The target is an esterase from Saprospira, or possibly one domain of it: MRVKLPLAKRYPFETPLSIRVNDLNYGNHLSNDRFLTLAHEARMRFFALLGYKETDFAGEDLIMSDAAQMFLAEGFWGQEIVIQIAVGDIYSLGFDLHYRFLRPEDQQEMARIKTALLCYNYQAKKLVRLPKEAAEKLEKYQGF

The starting design is a 68-residue minibinder: MFRYYIDKDGELADEGELDAKNWEEARKEAVEAAKGYGPDYKLFVSKDQANAQRIYSDGMVVHNANEQ

Here is the predicted structure of the unmutated complex.
Amino acid sequence: MRVKLPLAKRYPFETPLSIRVNDLNYGNHLSNDRFLTLAHEARMRFFALLGYKETDFAGEDLIMSDAAQMFLAEGFWGQEIVIQIAVGDIYSLGFDLHYRFLRPEDQQEMARIKTALLCYNYQAKKLVRLPKEAAEKLEKYQGF
Amino acid sequence: MFRYYIDKDGELADEGELDAKNWEEARKEAVEAAKGYGPDYKLFVSKDQANAQRIYSDGMVVHNANEQ
């Protein structure tokens, strides 16, 4: 399978991050697996902006069903990056987030990531509906 | 226990338990359950331990972020 991730028309949320020593591989480059970790931090900041946590997203827990990544350019120690987020599809059980990693000094696109997030109820042991409150907030941040 | 879920036009159109013993069987049973919903549905499968997968219409399996 070849991963193809679209560029959103707009990214309504963004947050700066610094590449840390622990994010590097043996060649002093940002490890490919660390993009998902950085995306996780950006996602938590986005949710906090909405007033939510992953374990209390308008009263529900979120789990991740899938993710896809495109690696476009390398990152190096000491660089600042910007992670942009756009909400993609919003459906009955959850929503997609699209992430764009940028180096702001030269506008180099470093990566694109998509994560699919679903509402899960641990007592009922099943997926449950995304609350309307959350869907309405997420709609304001759609970028497609 | 496996469950399936069908989203049609932003609504949860159907859900149910599956008799499947493993993920491969669960996906096959879920696809069978989704027949008749046309081209614009979303199909999901979950297991008791907060594990879930989406089945895409082209049949691709998209792995979780940490399956590498």

The target site spans strands and loops, with hydrophobic Leu93, Leu118 and Leu127, aromatic Tyr91, Tyr120 and Tyr122, and positively charged Lys125, Lys126 and Arg129. Each step makes substitutions in the best binder so far, called the working design. All structures and outcomes are computed predictions, not experimental observations.

## Step 1: Neighbours in a loop

Do p.Ala50Pro and p.Asn51Gln weaken or strengthen the binder's predicted grip?

Result: They strengthen it in the model, and both enter the working design. Pro50 rests against target Tyr120 and Tyr122 as alanine did, while the backbone hydrogen bond to Tyr120 passes from position 50 to binder Gln49. Gln51 only grazes target Ile63. Proline may stiffen the loop helpfully, but the two effects cannot be separated.

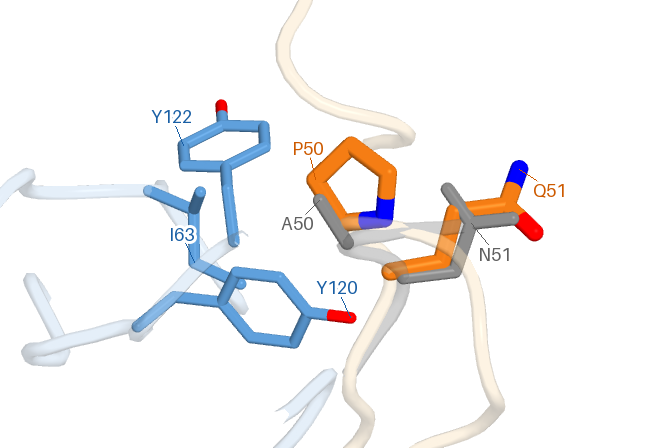
Binder p.Ala50Pro and p.Asn51Gln, old side chains gray and new ones orange, with target Ile63, Tyr120 and Tyr122 in blue. Here and below, any dashes link polar atoms that lie close in one sampled model; the text goes by what most predictions agree on, which may be fewer bonds.

## Step 2: A glycine and the tail

Do p.Gly10Val and p.Gln68Thr enhance predicted binding?

Result: No, it is essentially unaltered, and the working design stays. Loop residue 10 trades a faint contact with target Ser92 for packing against Tyr91, with no evident net benefit. Binder position 68 has no lasting contact before or after.

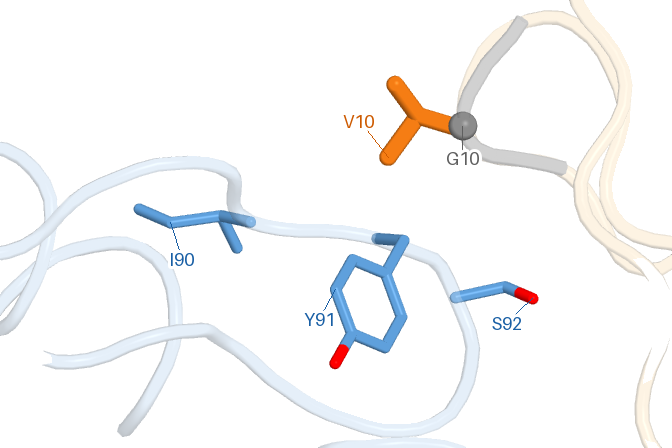
Binder p.Gly10Val beside target Ile90, Tyr91 and Ser92.

## Step 3: The first two strands

Is the version with p.Tyr5Glu and p.Leu12Ile predicted to be a better binder than the working design?

Result: No, it is modelled as far poorer and is dropped. In the working design, Tyr5 lies against target Leu93 and Leu127 and hydrogen-bonds to the latter's backbone, while binder Leu12 meets target Leu93 and Arg129. The variant cannot be placed reliably, so its contacts are unknown. Putting a charge in place of a ring among leucines is a plausible cause.

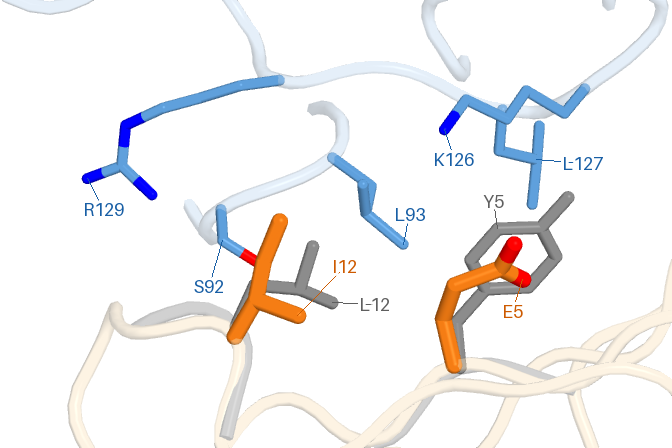
Binder p.Tyr5Glu and p.Leu12Ile with target Leu93, Leu127 and Arg129.

## Step 4: Positions 5 and 52

If built, would a variant with p.Tyr5Arg and p.Ala52Leu be expected to beat the working design?

Result: Probably not; it falls far short and is set aside. Both original strand residues touch target Leu127, and no trustworthy arrangement emerges without them. Arginine may suit this hydrophobic patch poorly, and leucine may crowd the space that alanine fits.

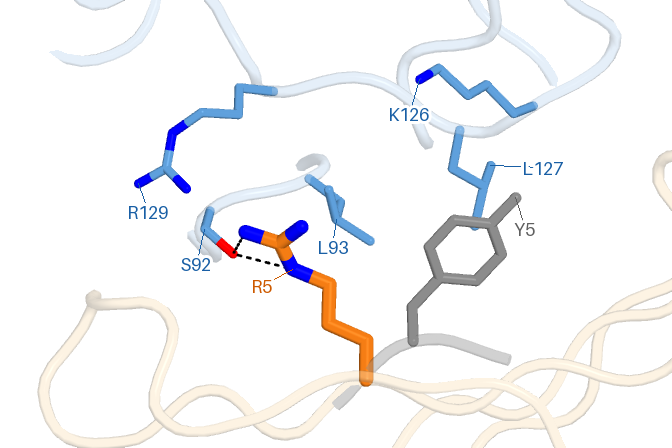
Binder p.Tyr5Arg with target Leu93, Lys126 and Leu127.

## Step 5: Positions 12 and 42

Do p.Leu12Glu and p.Lys42Asn loosen or tighten the modelled grip?

Result: They loosen it greatly in the prediction, so neither is kept. Glu12 gives up leucine's packing against target Leu93 and Arg129, merely brushing Ser92 and Arg129. On the binder's third strand, Asn42 scarcely reaches target Tyr91, where lysine rested. The lost packing probably outweighs gains elsewhere, including a salt bridge from binder Arg54 to target Asp96.

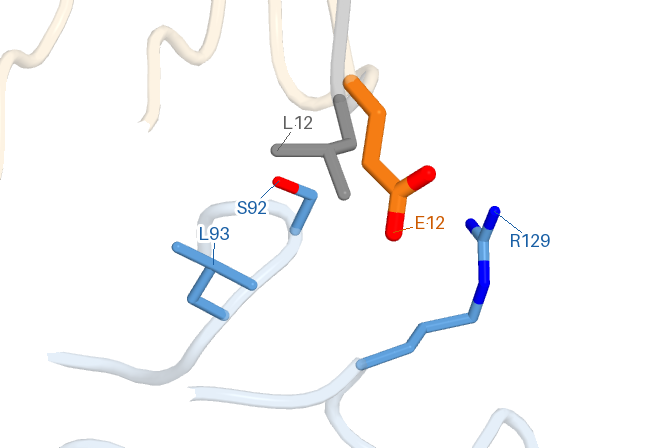
Binder p.Leu12Glu near target Ser92, Leu93 and Arg129.

## Step 6: Two loops

Does combining p.Gly10Ser with p.Gln51Trp enhance computed binding?

Result: No, it reduces predicted binding, and the working design stands. Ser10 adds a hydrogen bond to the backbone of target Ile90, but bulky Trp51 only skims target Ile63, as glutamine did. Binder Phe44 replaces Ser46 against target Leu127, and binder Lys47 loses its backbone hydrogen bond to target Tyr120. This rearrangement may cost more than the new bond earns.

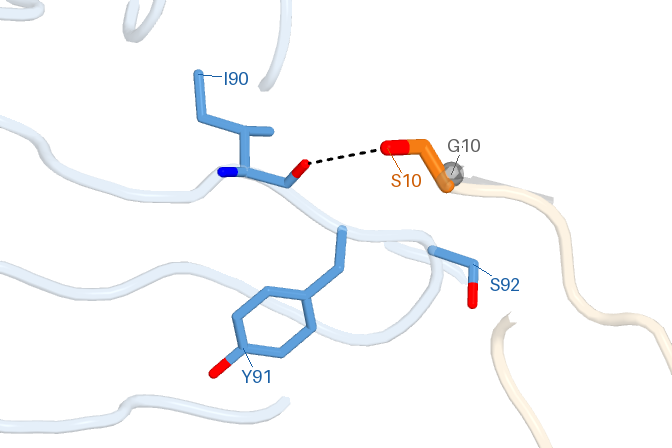
Binder p.Gly10Ser beside target Ile90, Tyr91 and Ser92.

## Step 7: Positions 44 and 60

Do p.Phe44Met and p.Met60Val make a better binder in the model?

Result: No, a poorer one is predicted, and it is discarded. On the third strand, Met44 retains phenylalanine's contacts with target Tyr91, Leu93 and Leu118 and adds Leu127. Binder loop position 60 has no stable contact either way. A rigid ring may fill this surface better than a flexible chain, though the contacts alone do not explain the decline.

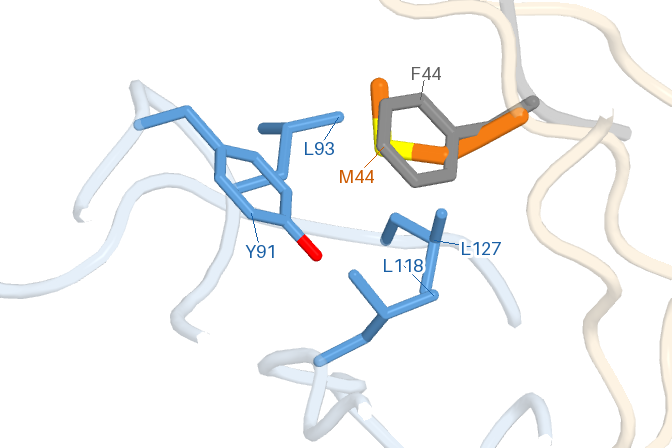
Binder p.Phe44Met among target Tyr91, Leu93, Leu118 and Leu127.

## Step 8: Positions 3 and 49

Would a binder built with p.Arg3Tyr and p.Gln49Glu be expected to outdo the working design?

Result: Probably not; they come out about even, so nothing carries forward. On the first strand, Tyr3 still leans on target Lys126, without arginine's like charge. Loop residue Glu49 keeps its backbone hydrogen bond to target Tyr120, but binder Lys47 loses its own. Gains and losses may cancel.

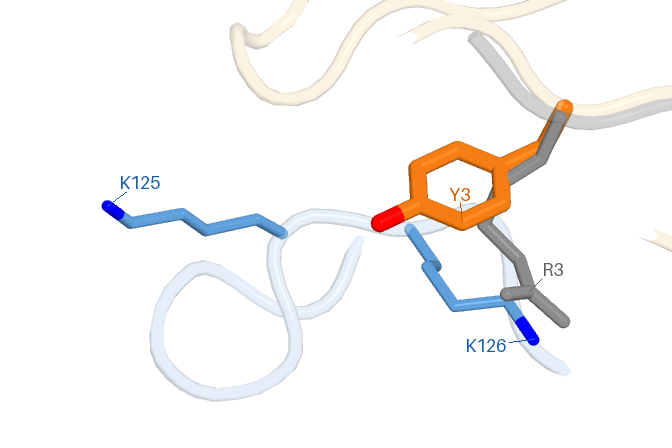
Binder p.Arg3Tyr beside target Lys125 and Lys126.

## Step 9: Two acidic side chains

Do p.Lys47Asp and p.Tyr56Glu weaken or strengthen the predicted hold?

Result: They strengthen it in the model, and both join the working design. Yet both loop positions lose contacts: Asp47 lacks lysine's backbone hydrogen bond to target Tyr120, and Glu56 gives up tyrosine's packing and hydrogen bond with target Asp66. The contacts do not explain the gain, though a more negative binder might suit the site's positive residues.

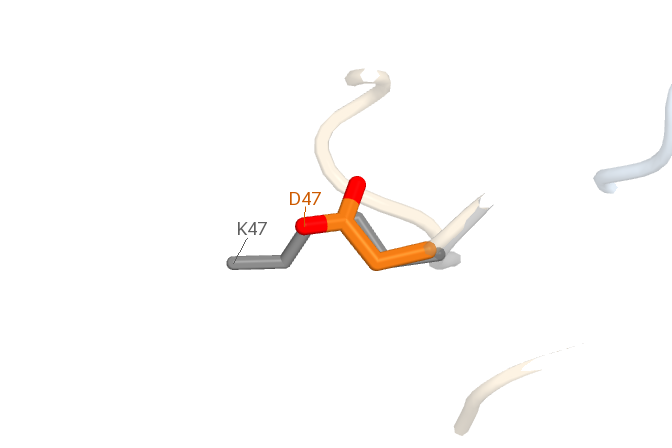
Binder p.Lys47Asp, with no target residue close enough to draw.

## Step 10: Positions 7 and 12

Do p.Asp7Glu and p.Leu12Tyr enhance modelled binding?

Result: No, predicted binding falls, and neither is retained. On the first strand, Glu7 preserves aspartate's hydrogen bonds to target Ser92 and adds packing there and on Tyr91. Tyr12 still meets target Arg129 but exchanges Leu93 for Ser92. Losing that hydrophobic partner may be the cost.

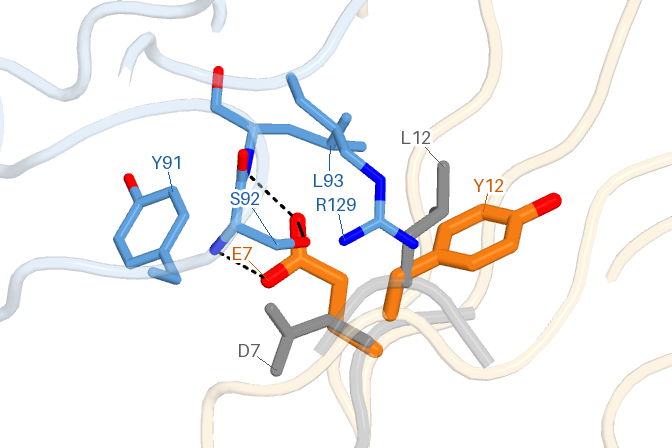
Binder p.Asp7Glu and p.Leu12Tyr with target Tyr91, Ser92, Leu93 and Arg129.

## Step 11: Positions 3 and 63

Is the version with p.Arg3Leu and p.His63Gly predicted to be the better binder?

Result: Yes, and it becomes the working design. Leu3 lies against target Lys126 without arginine's positive charge. Loop residue Gly63 lightly touches target Asp66 and Ala67, where histidine grazed Ala67. Relieving repulsion may help, but step 8 also removes that charge with no net gain, so leucine's shape or the accompanying substitutions may matter.

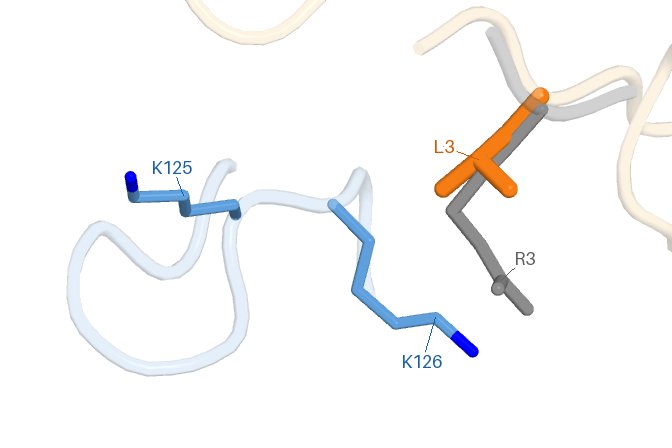
Binder p.Arg3Leu beside target Lys125 and Lys126.

## Step 12: A pair of glutamates

If made, would a variant with p.Asp7Glu and p.Leu12Glu be expected to beat the working design?

Result: Probably not; it falls far behind and is dropped. Glu7 again keeps the hydrogen bonds to target Ser92. Glu12 forms a salt bridge with target Arg129 but loses leucine's packing, and the binder shifts on the target. The charge pair seems a poor replacement for covering target Leu93.

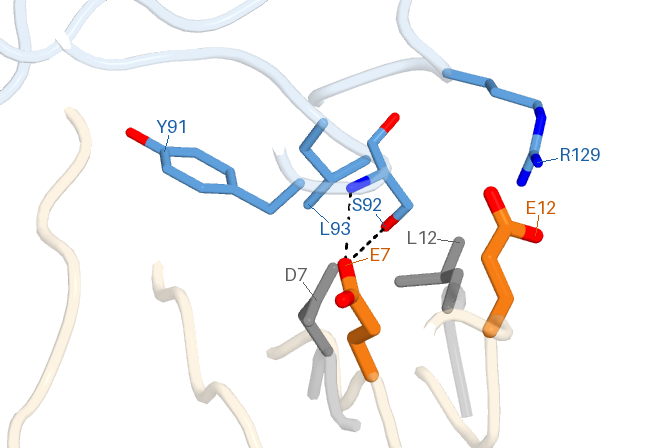
Binder p.Asp7Glu and p.Leu12Glu with target Tyr91, Ser92, Leu93 and Arg129.

## Step 13: Positions 12 and 54

Do p.Leu12Val and p.Arg54Asn weaken or strengthen the computed grip?

Result: They weaken it in the model, so the working design stays. Val12 keeps contact with target Leu93 but no longer lies against Arg129. On the fourth strand, Asn54 just brushes target Asp66, as arginine did. Valine may be too short to span both of leucine's partners.

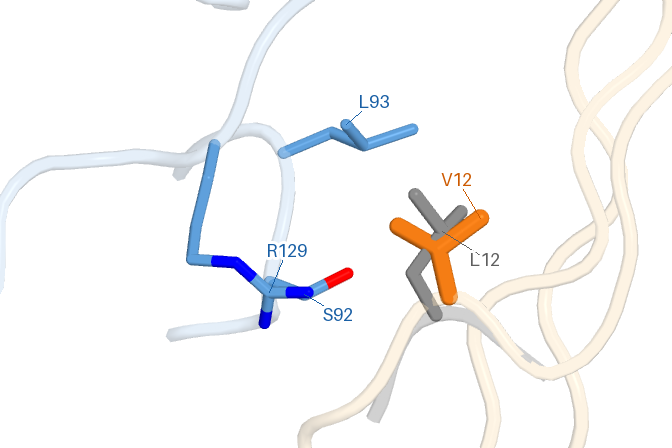
Binder p.Leu12Val near target Ser92, Leu93 and Arg129.

## Step 14: Histidine and glycine

Do p.Tyr5His and p.Ala52Gly enhance predicted binding?

Result: No, they reduce it sharply in the model and are discarded. His5 still meets target Leu93 but loses Lys126 and Leu127, including the backbone hydrogen bond. Gly52, lacking alanine's methyl group, hardly reaches target Leu127. The salt bridge from binder Glu15 to target Lys126 also disappears, suggesting a wider disturbance.

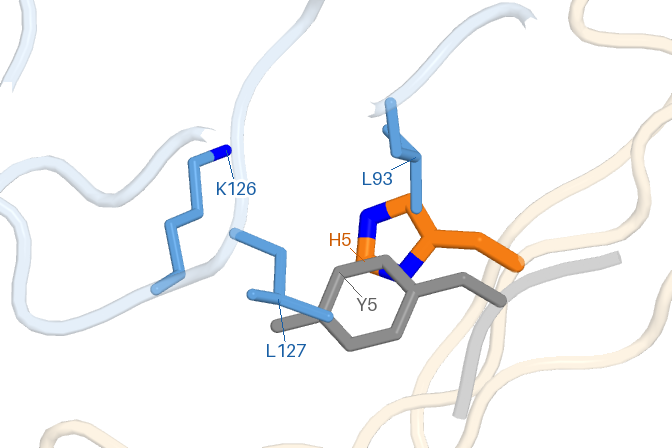
Binder p.Tyr5His with target Leu93, Lys126 and Leu127.

## Step 15: Positions 11 and 65

Is a binder with p.Glu11Gln and p.Ala65Met better than the working design in the model?

Result: No, they are roughly on par, and neither substitution is kept. Strand position 11 only grazes target Ser92 either way. In the binder's tail, where alanine skimmed target Ala67, Met65 rests on target Val3 and forms backbone-to-backbone hydrogen bonds with Ala67 and Gln69. Why these additions bring no clear gain is unexplained.

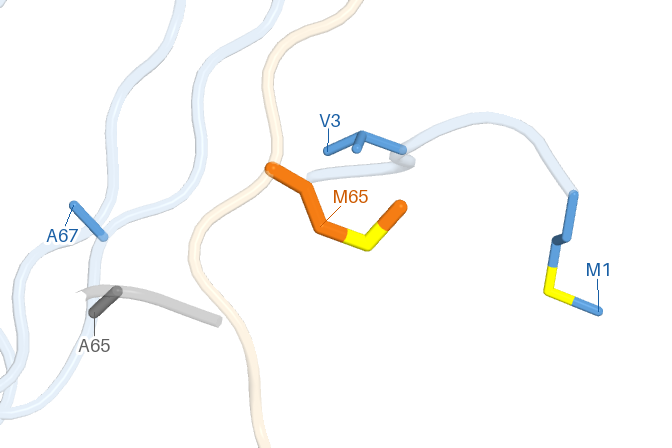
Binder p.Ala65Met near target Met1, Val3 and Ala67, with the old binder overlaid on the new pose.

## Step 16: Leucine and serine

Would a variant built with p.Tyr5Leu and p.Ala52Ser be expected to surpass the working design?

Result: Probably not; it trails by a wide margin and is set aside. Leu5 still touches target Leu93 and Leu127 but loses Lys126 and has no hydroxyl to bond with the backbone. Polar Ser52 replaces alanine's packing against target Leu127 with glancing contacts. Hydrophobic contact alone may be insufficient at position 5, although serine could share the blame.

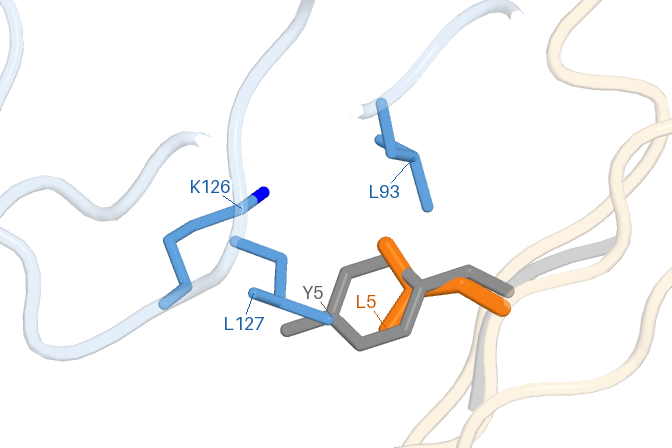
Binder p.Tyr5Leu with target Leu93, Lys126 and Leu127.

## What the target wants

The best design comes from step 11 and is predicted to bind far better than the start. It carries p.Arg3Leu, p.Lys47Asp, p.Ala50Pro, p.Asn51Gln, p.Tyr56Glu and p.His63Gly.

Its sequence is: MFLYYIDKDGELADEGELDAKNWEEARKEAVEAAKGYGPDYKLFVSDDQPQAQRIESDGMVVGNANEQ

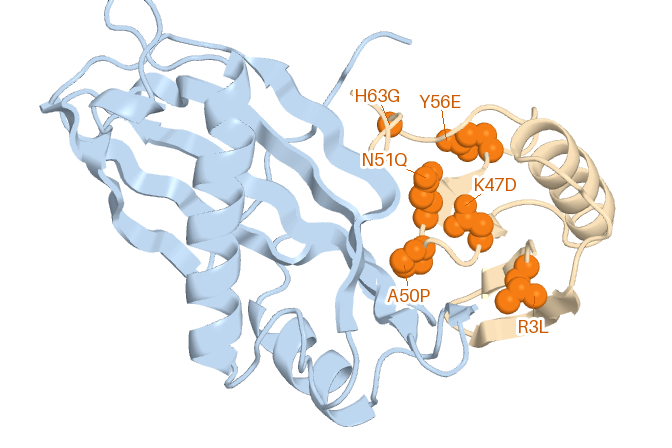
The final complex, target pale blue and binder pale orange, with side chains that differ from the start as orange spheres.

Because substitutions come in pairs, preferences at single positions are inferences. The predictions favor keeping the binder's strand residues over the target's leucines. Tyr5 supplies both a ring and a hydrogen bond to the backbone of target Leu127, Leu12 spans target Leu93 and Arg129, aromatic Phe44 covers target Tyr91, Leu93 and Leu118, and small, nonpolar Ala52 fits against target Leu127.

Around this core, the favored design keeps Asp7 hydrogen-bonded to target Ser92 and Glu15 paired with target Lys126. It adds neutral Leu3 beside that lysine, Pro50 against target Tyr120 and Tyr122, and acidic residues at binder positions 47 and 56.

The predictions disfavor charge at binder positions 5 and 12, resizing position 52, and trading core packing for extra polar contacts.